User: How can a small helical protein grip a surface where greasy side chains lie right beside charged ones? The target is a bacterial PTS EIIB type-4 domain-containing protein.

Target sequence: MSVVLTRIDDRLIHGQVVVGWVQALHARRIILVNDEVRSNAWEQELYALGVPSSLQVEFVSVDEAAERLPEWQAEQTRTILLLADVESMIRLSDRTDAISTVNVGGLHDQDGRSQRLSYVYLSDQEVAQLLELRGRGIRVTAQDVPTAKPVPVEAWT

Starting minibinder: DRVDAMARRFKRIFWRNPDFPSEEYLYRMAQVLLRYAKDEEERKRIEEFAKALLEDYRRWKRELEEQ

This is the structural model for those sequences.
């Protein structure tokens, strides 16, 4: 399958993705799935600044991602999907059954969240949403960098 | 406000980020946002928050050296 990583990371495109995950997985394309970024050219340019010219980058809404995911899976371009939050991942999963795994990366503290791992802060609702993804048959793991051991959602929720 | 949204996104990307350790990168990010300023007021506000983030970044780097 050409989608080699589907990751929740509230920083979206940053060095751990560009230097770490892209290199470890031999990815050639990053798809940033975010309604706000899709709507704003300045956000797209800001994120594109950090992407080497050798990588494709695309910006799509959640709905667009749901429509196009079967196409991306059928292509040969090794692809990373990035989402900023658990809510967006649930919305995507509601509209497609093409997602089999979800990686949880960095999720920073904010109102209503509590620490689950050193790099993961989540509200009780967000935890329930990740467990719902697991209940849909999706393998959910936390792993901030490619060399770390993946930790299944059951171990930190 | 649009400039406030720009400042929040800029901070999300840059704030004490070891992956982007260079002041040149902050400058390049600010240049992107300045191209989208609609008037001189927005340009000044963008320059102000970029300067504030540069000063915070320099302070953070000094604190790291002291440890």
């Amino acid at each position: 399958m050409s989608v080699v990583l589907t990751r929740i990371d509230d920083r979206l495109i940053h060095g751990q993705v560009v230097v770490g995950w892209v290199q470890a997985l031999h990815a050639r394309r990053i798809i940033l799935v975010n309604d706000e970024v899709r709507s704003n050219a300045w956000e797209q340019e800001l994120y594109a600044l950090g992407v080497p010219s050798s990588l494709q980058v695309e910006f799509v809404s959640v709905d667009e991602a749901a429509e196009r995911l079967p196409e991306w899976q059928a292509e040969q371009t090794r692809t990373i999907l990035l989402l900023a939050d658990v809510e967006s991942m649930i919305r995507l999963s509601d509209r497609t059954d093409a997602i089999s795994t979800v990686n949880v990366g960095g999720l920073h503290d904010q109102d209503g969240r509590s620490q689950r791992l050193s790099y993961v802060y989540l509200s009780d609702q967000e935890v329930a949403q990740l467990l719902e993804l697991r209940g849909r048959g999706i393998r959910v793991t936390a792993q901030d960098v490619p060399t770390a051991k993946p930790v299944p959602v059951e171990a930190w929720t | 406000d649009r400039v406030d949204a720009m400042a929040r996104r800029f901070k999300r990307i840059f704030w004490r980020n070891p992956d982007f350790p260079s002041e040149e990168y902050l400058y390049r990010m600010a240049q992107v946002l300045l191209r989208y300023a609609k008037d001189e007021e927005e340009r000044k506000r963008i320059e102000e928050f970029a300067k504030a983030l540069l000063e915070d970044y320099r302070r953070w780097k000094r604190e790291l050296e002291e440890q």

Advisor: It has to cover the nonpolar patches without stranding the charges. The binder's first two helices face target W42, L46, Y47 and L49, bordered by acidic E36, E43 and E45, while its connecting loop approaches target R11 and G15. All structures here are modelled, so every binding effect is a prediction rather than a measurement.

User: Evaluate these binder mutations together: R to H at position 9, R to F at 28 and L to F at 33. Better, worse or equivalent?

Advisor: A far worse binder, by prediction. Binder R9 had formed salt bridges with target E36 and E43, R28 lay against L49, and L33 against W42 and L46. No reliable complex emerges, so blame cannot be apportioned.

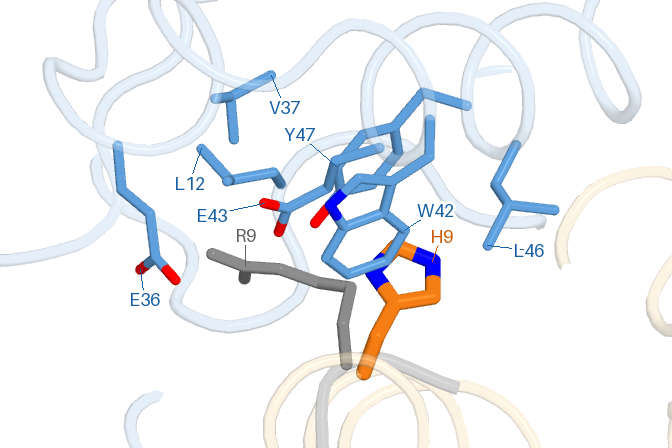
R to H at position 9 near target E36, W42, E43 and Y47, with the old side chain gray, the new orange and target residues blue. Here and below, any dashes link polar atoms that lie close in one sampled model; the text goes by what most predictions agree on, which may be fewer bonds.

User: Does M to Q at position 6, with R to Y at 9 and Y to L at 36, outperform the incumbent?

Advisor: No, it is predicted to underperform badly. All three original side chains touched target W42, and the variant's placement is too uncertain to show what replaces them.

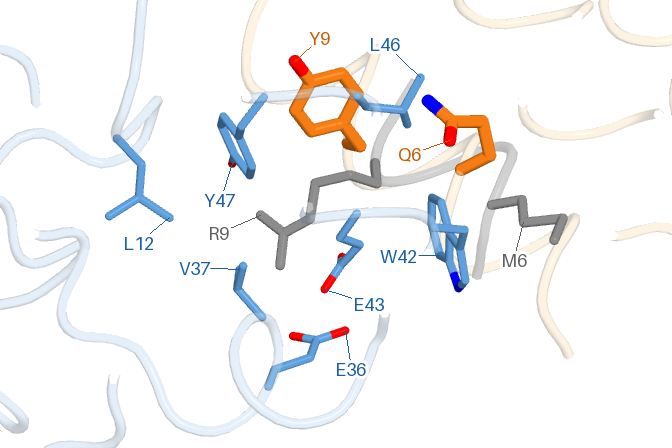
R to Y at position 9 and M to Q at 6, near target E36, W42 and E43.

User: What's the verdict on F to Y at position 10, R to K at 12 and Y to K at 25?

Advisor: Unfavourable, with weaker predicted binding. Positions 10 and 12 make only glancing contact. Binder K25 hydrogen-bonds to the target backbone but gives up tyrosine's packing against L49, a possible cause.

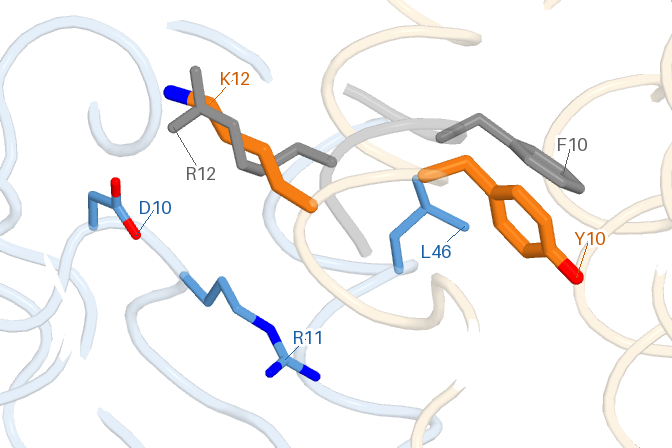
R to K at position 12 and F to Y at 10, near target D10, R11 and L46.

User: Is Y to L at position 36 alone a tighter or looser binder?

Advisor: Far looser in the model, with no dependable pose. The tyrosine rested against target A41, W42 and E45 and hydrogen-bonded to E45. Leucine has neither the broad ring nor the hydroxyl, and either may matter.

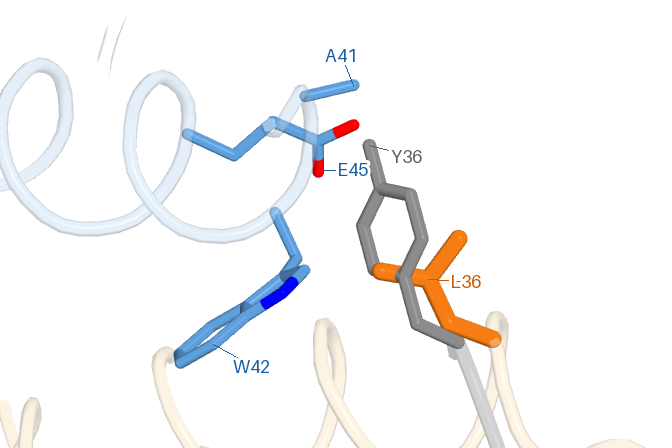
Y to L at position 36, near target A41, W42 and E45.

User: Is R to N at position 9 deleterious?

Advisor: Yes, it is predicted to be. Asparagine still touches target W42 and hydrogen-bonds to E43, but both salt bridges and the hydrogen bond to Y47 disappear. This acidic pair seems to favor a long, positive side chain.

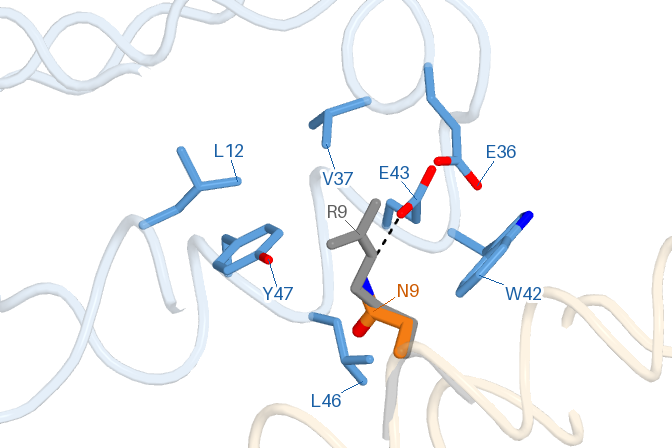
R to N at position 9, near target E36, W42, E43 and Y47.

User: Evaluate D to I at position 19: better, worse or equivalent?

Advisor: A far better predicted binder, and the new incumbent. The loop aspartate touched target G15, whereas isoleucine makes no lasting contact. The binder shifts, bringing its P18 against target H14 and G15 and its R16 against R11, while R9 leaves Y47. The benefit is probably indirect, through reseating the loop.

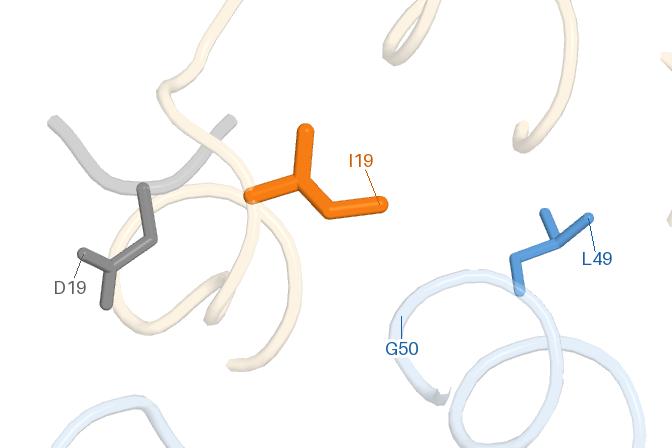
D to I at position 19, near target L49 and G50, with the old binder overlaid on the new pose.

User: Does A to E at position 5, with M to F at 6 and Y to K at 25, outperform the incumbent?

Advisor: No, it falls far behind in the prediction. Binder F6 reaches target L46 as well as W42, but E5 puts a negative charge beside target E36, and K25 only grazes L49. Repulsion and lost packing could both contribute.

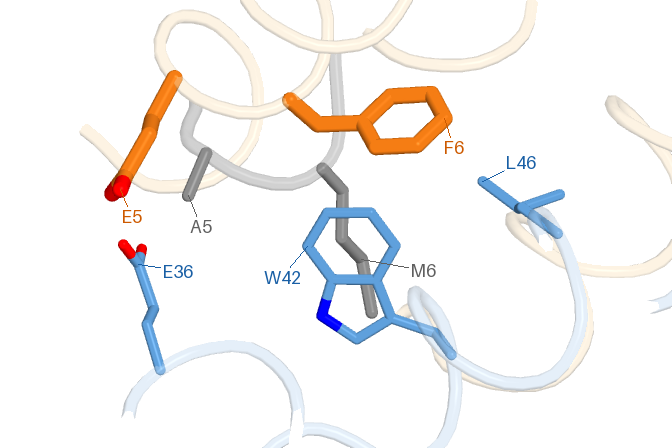
M to F at position 6 and A to E at 5, near target E36, W42 and L46.

User: What's the verdict on R to Y at position 28?

Advisor: Strongly unfavourable for predicted binding. Both side chains lie against target L49, so local contacts do not explain it. The loop's contacts do change, with binder P18 leaving target V18 and G50.

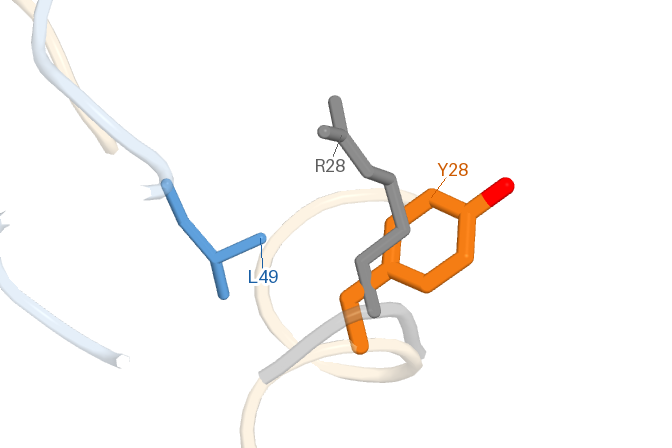
R to Y at position 28, near target L49.

User: Is A to F at position 5 tighter or looser?

Advisor: Neither; predicted affinity roughly matches the incumbent's. The ring settles against target E36 and W42, where alanine only brushed W42, but binder P18 loses target G15. Added contact need not mean a net gain.

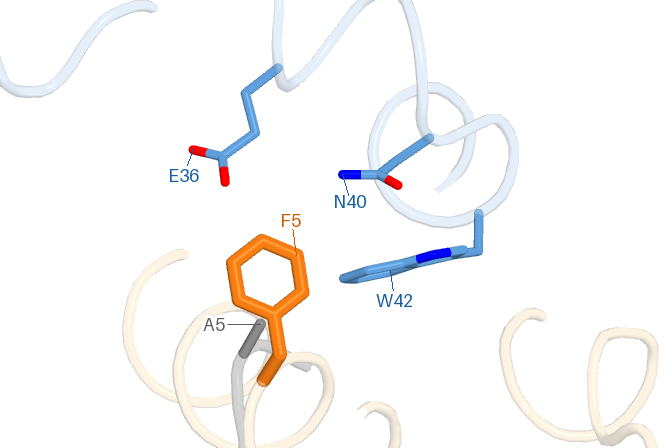
A to F at position 5, near target E36, N40 and W42.

User: Is A to R at position 5, with I to K at 13 and P to D at 18, deleterious?

Advisor: Yes, severely, in the model. Binder R5 forms salt bridges with target E36 and E43, and D18 with R11. However, the pose shifts, losing isoleucine's packing against target L46 and Y47 and proline's against H14, G15, V18 and G50. New charge pairs apparently cannot replace that fit.

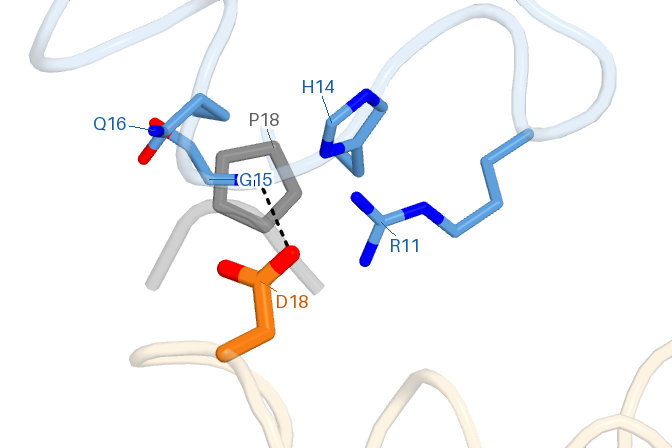
P to D at position 18, near target R11, H14 and G15, with the old binder overlaid on the new pose.

User: Evaluate Y to M at position 25: better, worse or equivalent?

Advisor: About equivalent, by prediction. Methionine still covers target L49, although loop contacts reshuffle. This suggests that nonpolar bulk suffices here, without a ring.

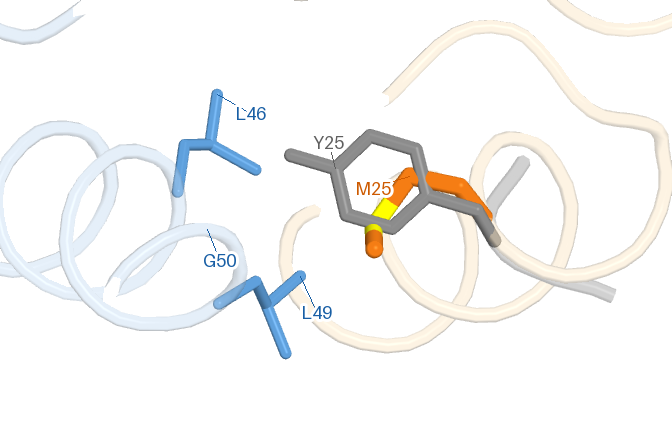
Y to M at position 25, near target L46, L49 and G50.

User: Does R to S at position 12, with M to R at 29 and L to I at 33, outperform the incumbent?

Advisor: No, it is expected to underperform. Binder S12 is peripheral. R29 keeps methionine's contacts but brings charge to target L46 and L49, and I33 loses W42. The pose shifts, pulling binder I13 off target L46 and Y47. No single cause stands out.

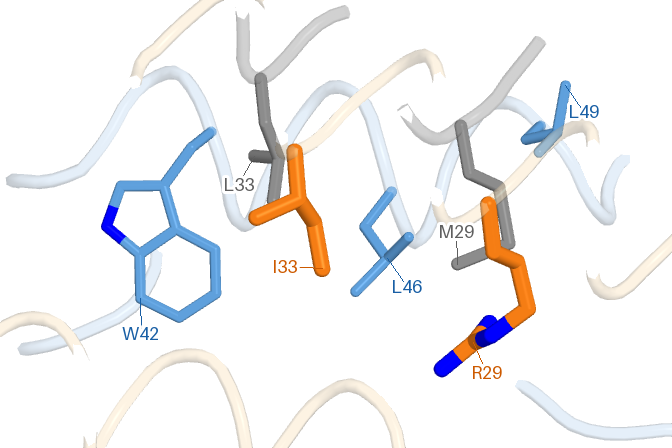
M to R at position 29 and L to I at 33, near target W42, L46 and L49.

User: What's the verdict on A to F at position 5, R to S at 16 and F to Y at 20?

Advisor: Favourable: predicted binding improves, and this becomes the incumbent. Binder F5 meets target E36 and W42 but was neutral alone, and Y20 makes no stable contact. S16 keeps the backbone hydrogen bond to target G15 while removing a positive charge beside target R11. That relief is a plausible explanation, though it is not isolated.

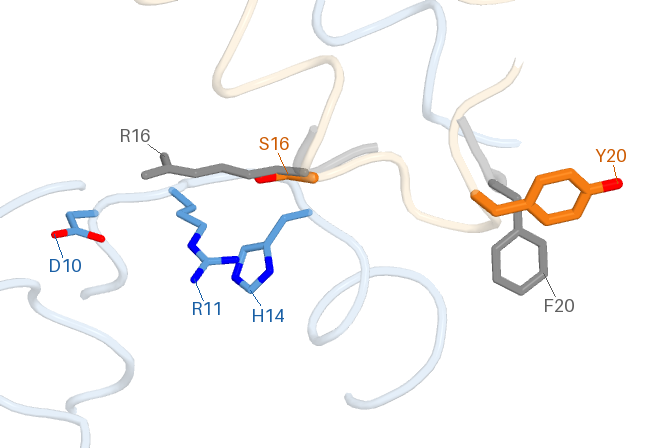
R to S at position 16 and F to Y at 20, near target D10, R11 and H14.

User: Is N to D at position 17, with Y to M at 25 and Q to N at 31, tighter or looser?

Advisor: Neither; computed affinity is about level. Binder D17 gains a hydrogen bond to the backbone of target G15 as S16 loses its own, perhaps an even trade. M25 retains target L49, and position 31 stays off the interface.

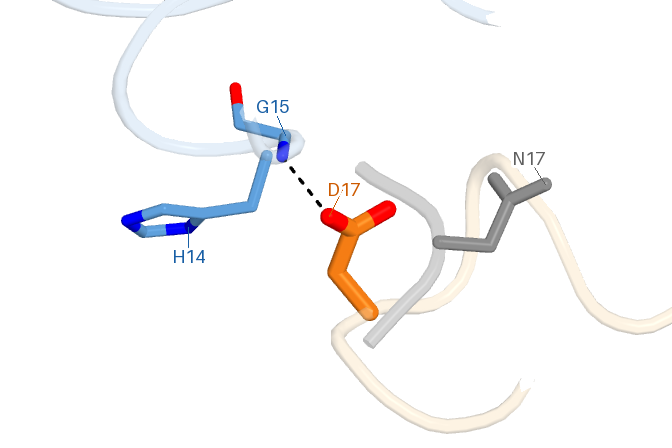
N to D at position 17, near target H14 and G15, with the old binder overlaid on the new pose.

User: Is R to K at position 28, with D to N at 39 and D to E at 56, deleterious?

Advisor: No, it is predicted to be about neutral. Lysine only skims target L49, so arginine's packing there seems dispensable. Positions 39 and 56 have no regular contact with the target.

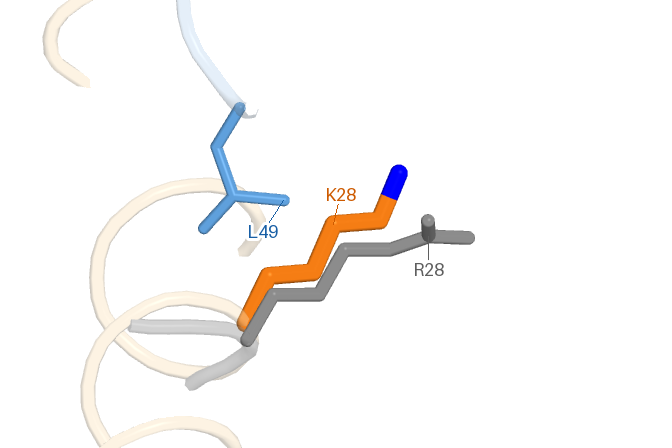
R to K at position 28, near target L49.

User: Evaluate M to V at position 29: better, worse or equivalent?

Advisor: A worse predicted binder. Methionine spans target L46 and L49, while the shorter valine reaches only L46. Binder I13 and L33 also lose L46, and new contacts from binder F14 apparently fail to compensate.

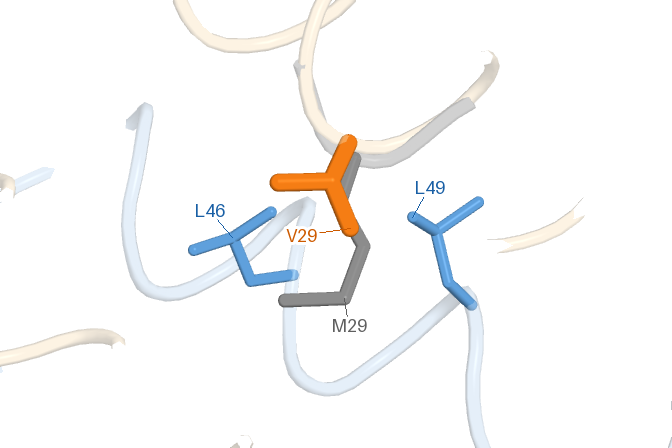
M to V at position 29, near target L46 and L49.

User: Does I to V at position 13, with S to D at 16 and R to L at 35, outperform the incumbent?

Advisor: No, it is predicted to underperform by far. The pose shifts, and the binder loses position 13's packing against target L46 and Y47, position 16's backbone bond to G15, and position 35's salt bridge to E45. Any of these could matter.

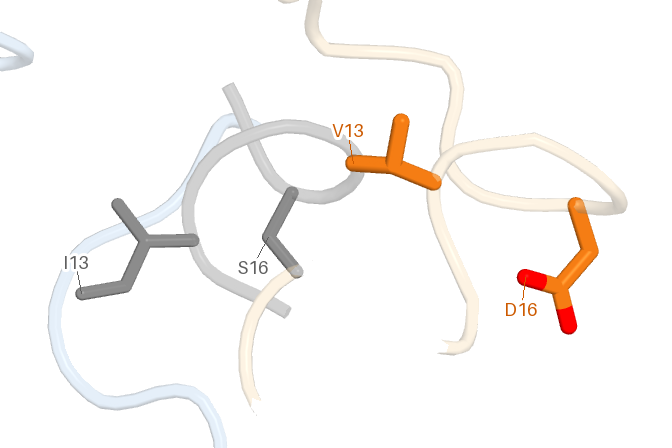
I to V at position 13 and S to D at 16, with the old binder overlaid on the new pose and no target residue near enough to draw.

User: Which design is best overall, and what does this target want?

Advisor: The best carries D to I at position 19, A to F at 5, R to S at 16 and F to Y at 20. It is predicted to bind far better than the start, with a confidently modelled interface.

Final sequence: DRVDFMARRFKRIFWSNPIYPSEEYLYRMAQVLLRYAKDEEERKRIEEFAKALLEDYRRWKRELEEQ

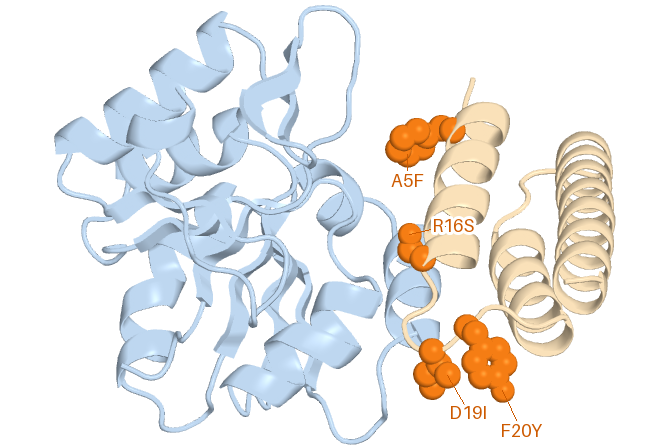
The whole final complex, target pale blue and binder pale orange, with changed side chains as orange spheres.

The predictions favor a nonpolar center with matched charges at its edges. Single mutations support keeping binder R9 for target E36 and E43, Y36 for W42 and E45, and a long, uncharged M29 across L46 and L49. Binder M6, I13 and L33 help cover target W42, L46 and Y47, and R35 pairs with E45, though these change only in combinations. Position 25 accepts tyrosine or methionine. Around the loop, the models favor isoleucine over aspartate at 19 and, less certainly, proline at 18 and a small neutral residue at 16.

They disfavor tyrosine at 28 and shorter side chains at 9, 29 or 36. More tentatively, they argue against like charges beside target E36 or R11, and against trading nonpolar packing for extra salt bridges.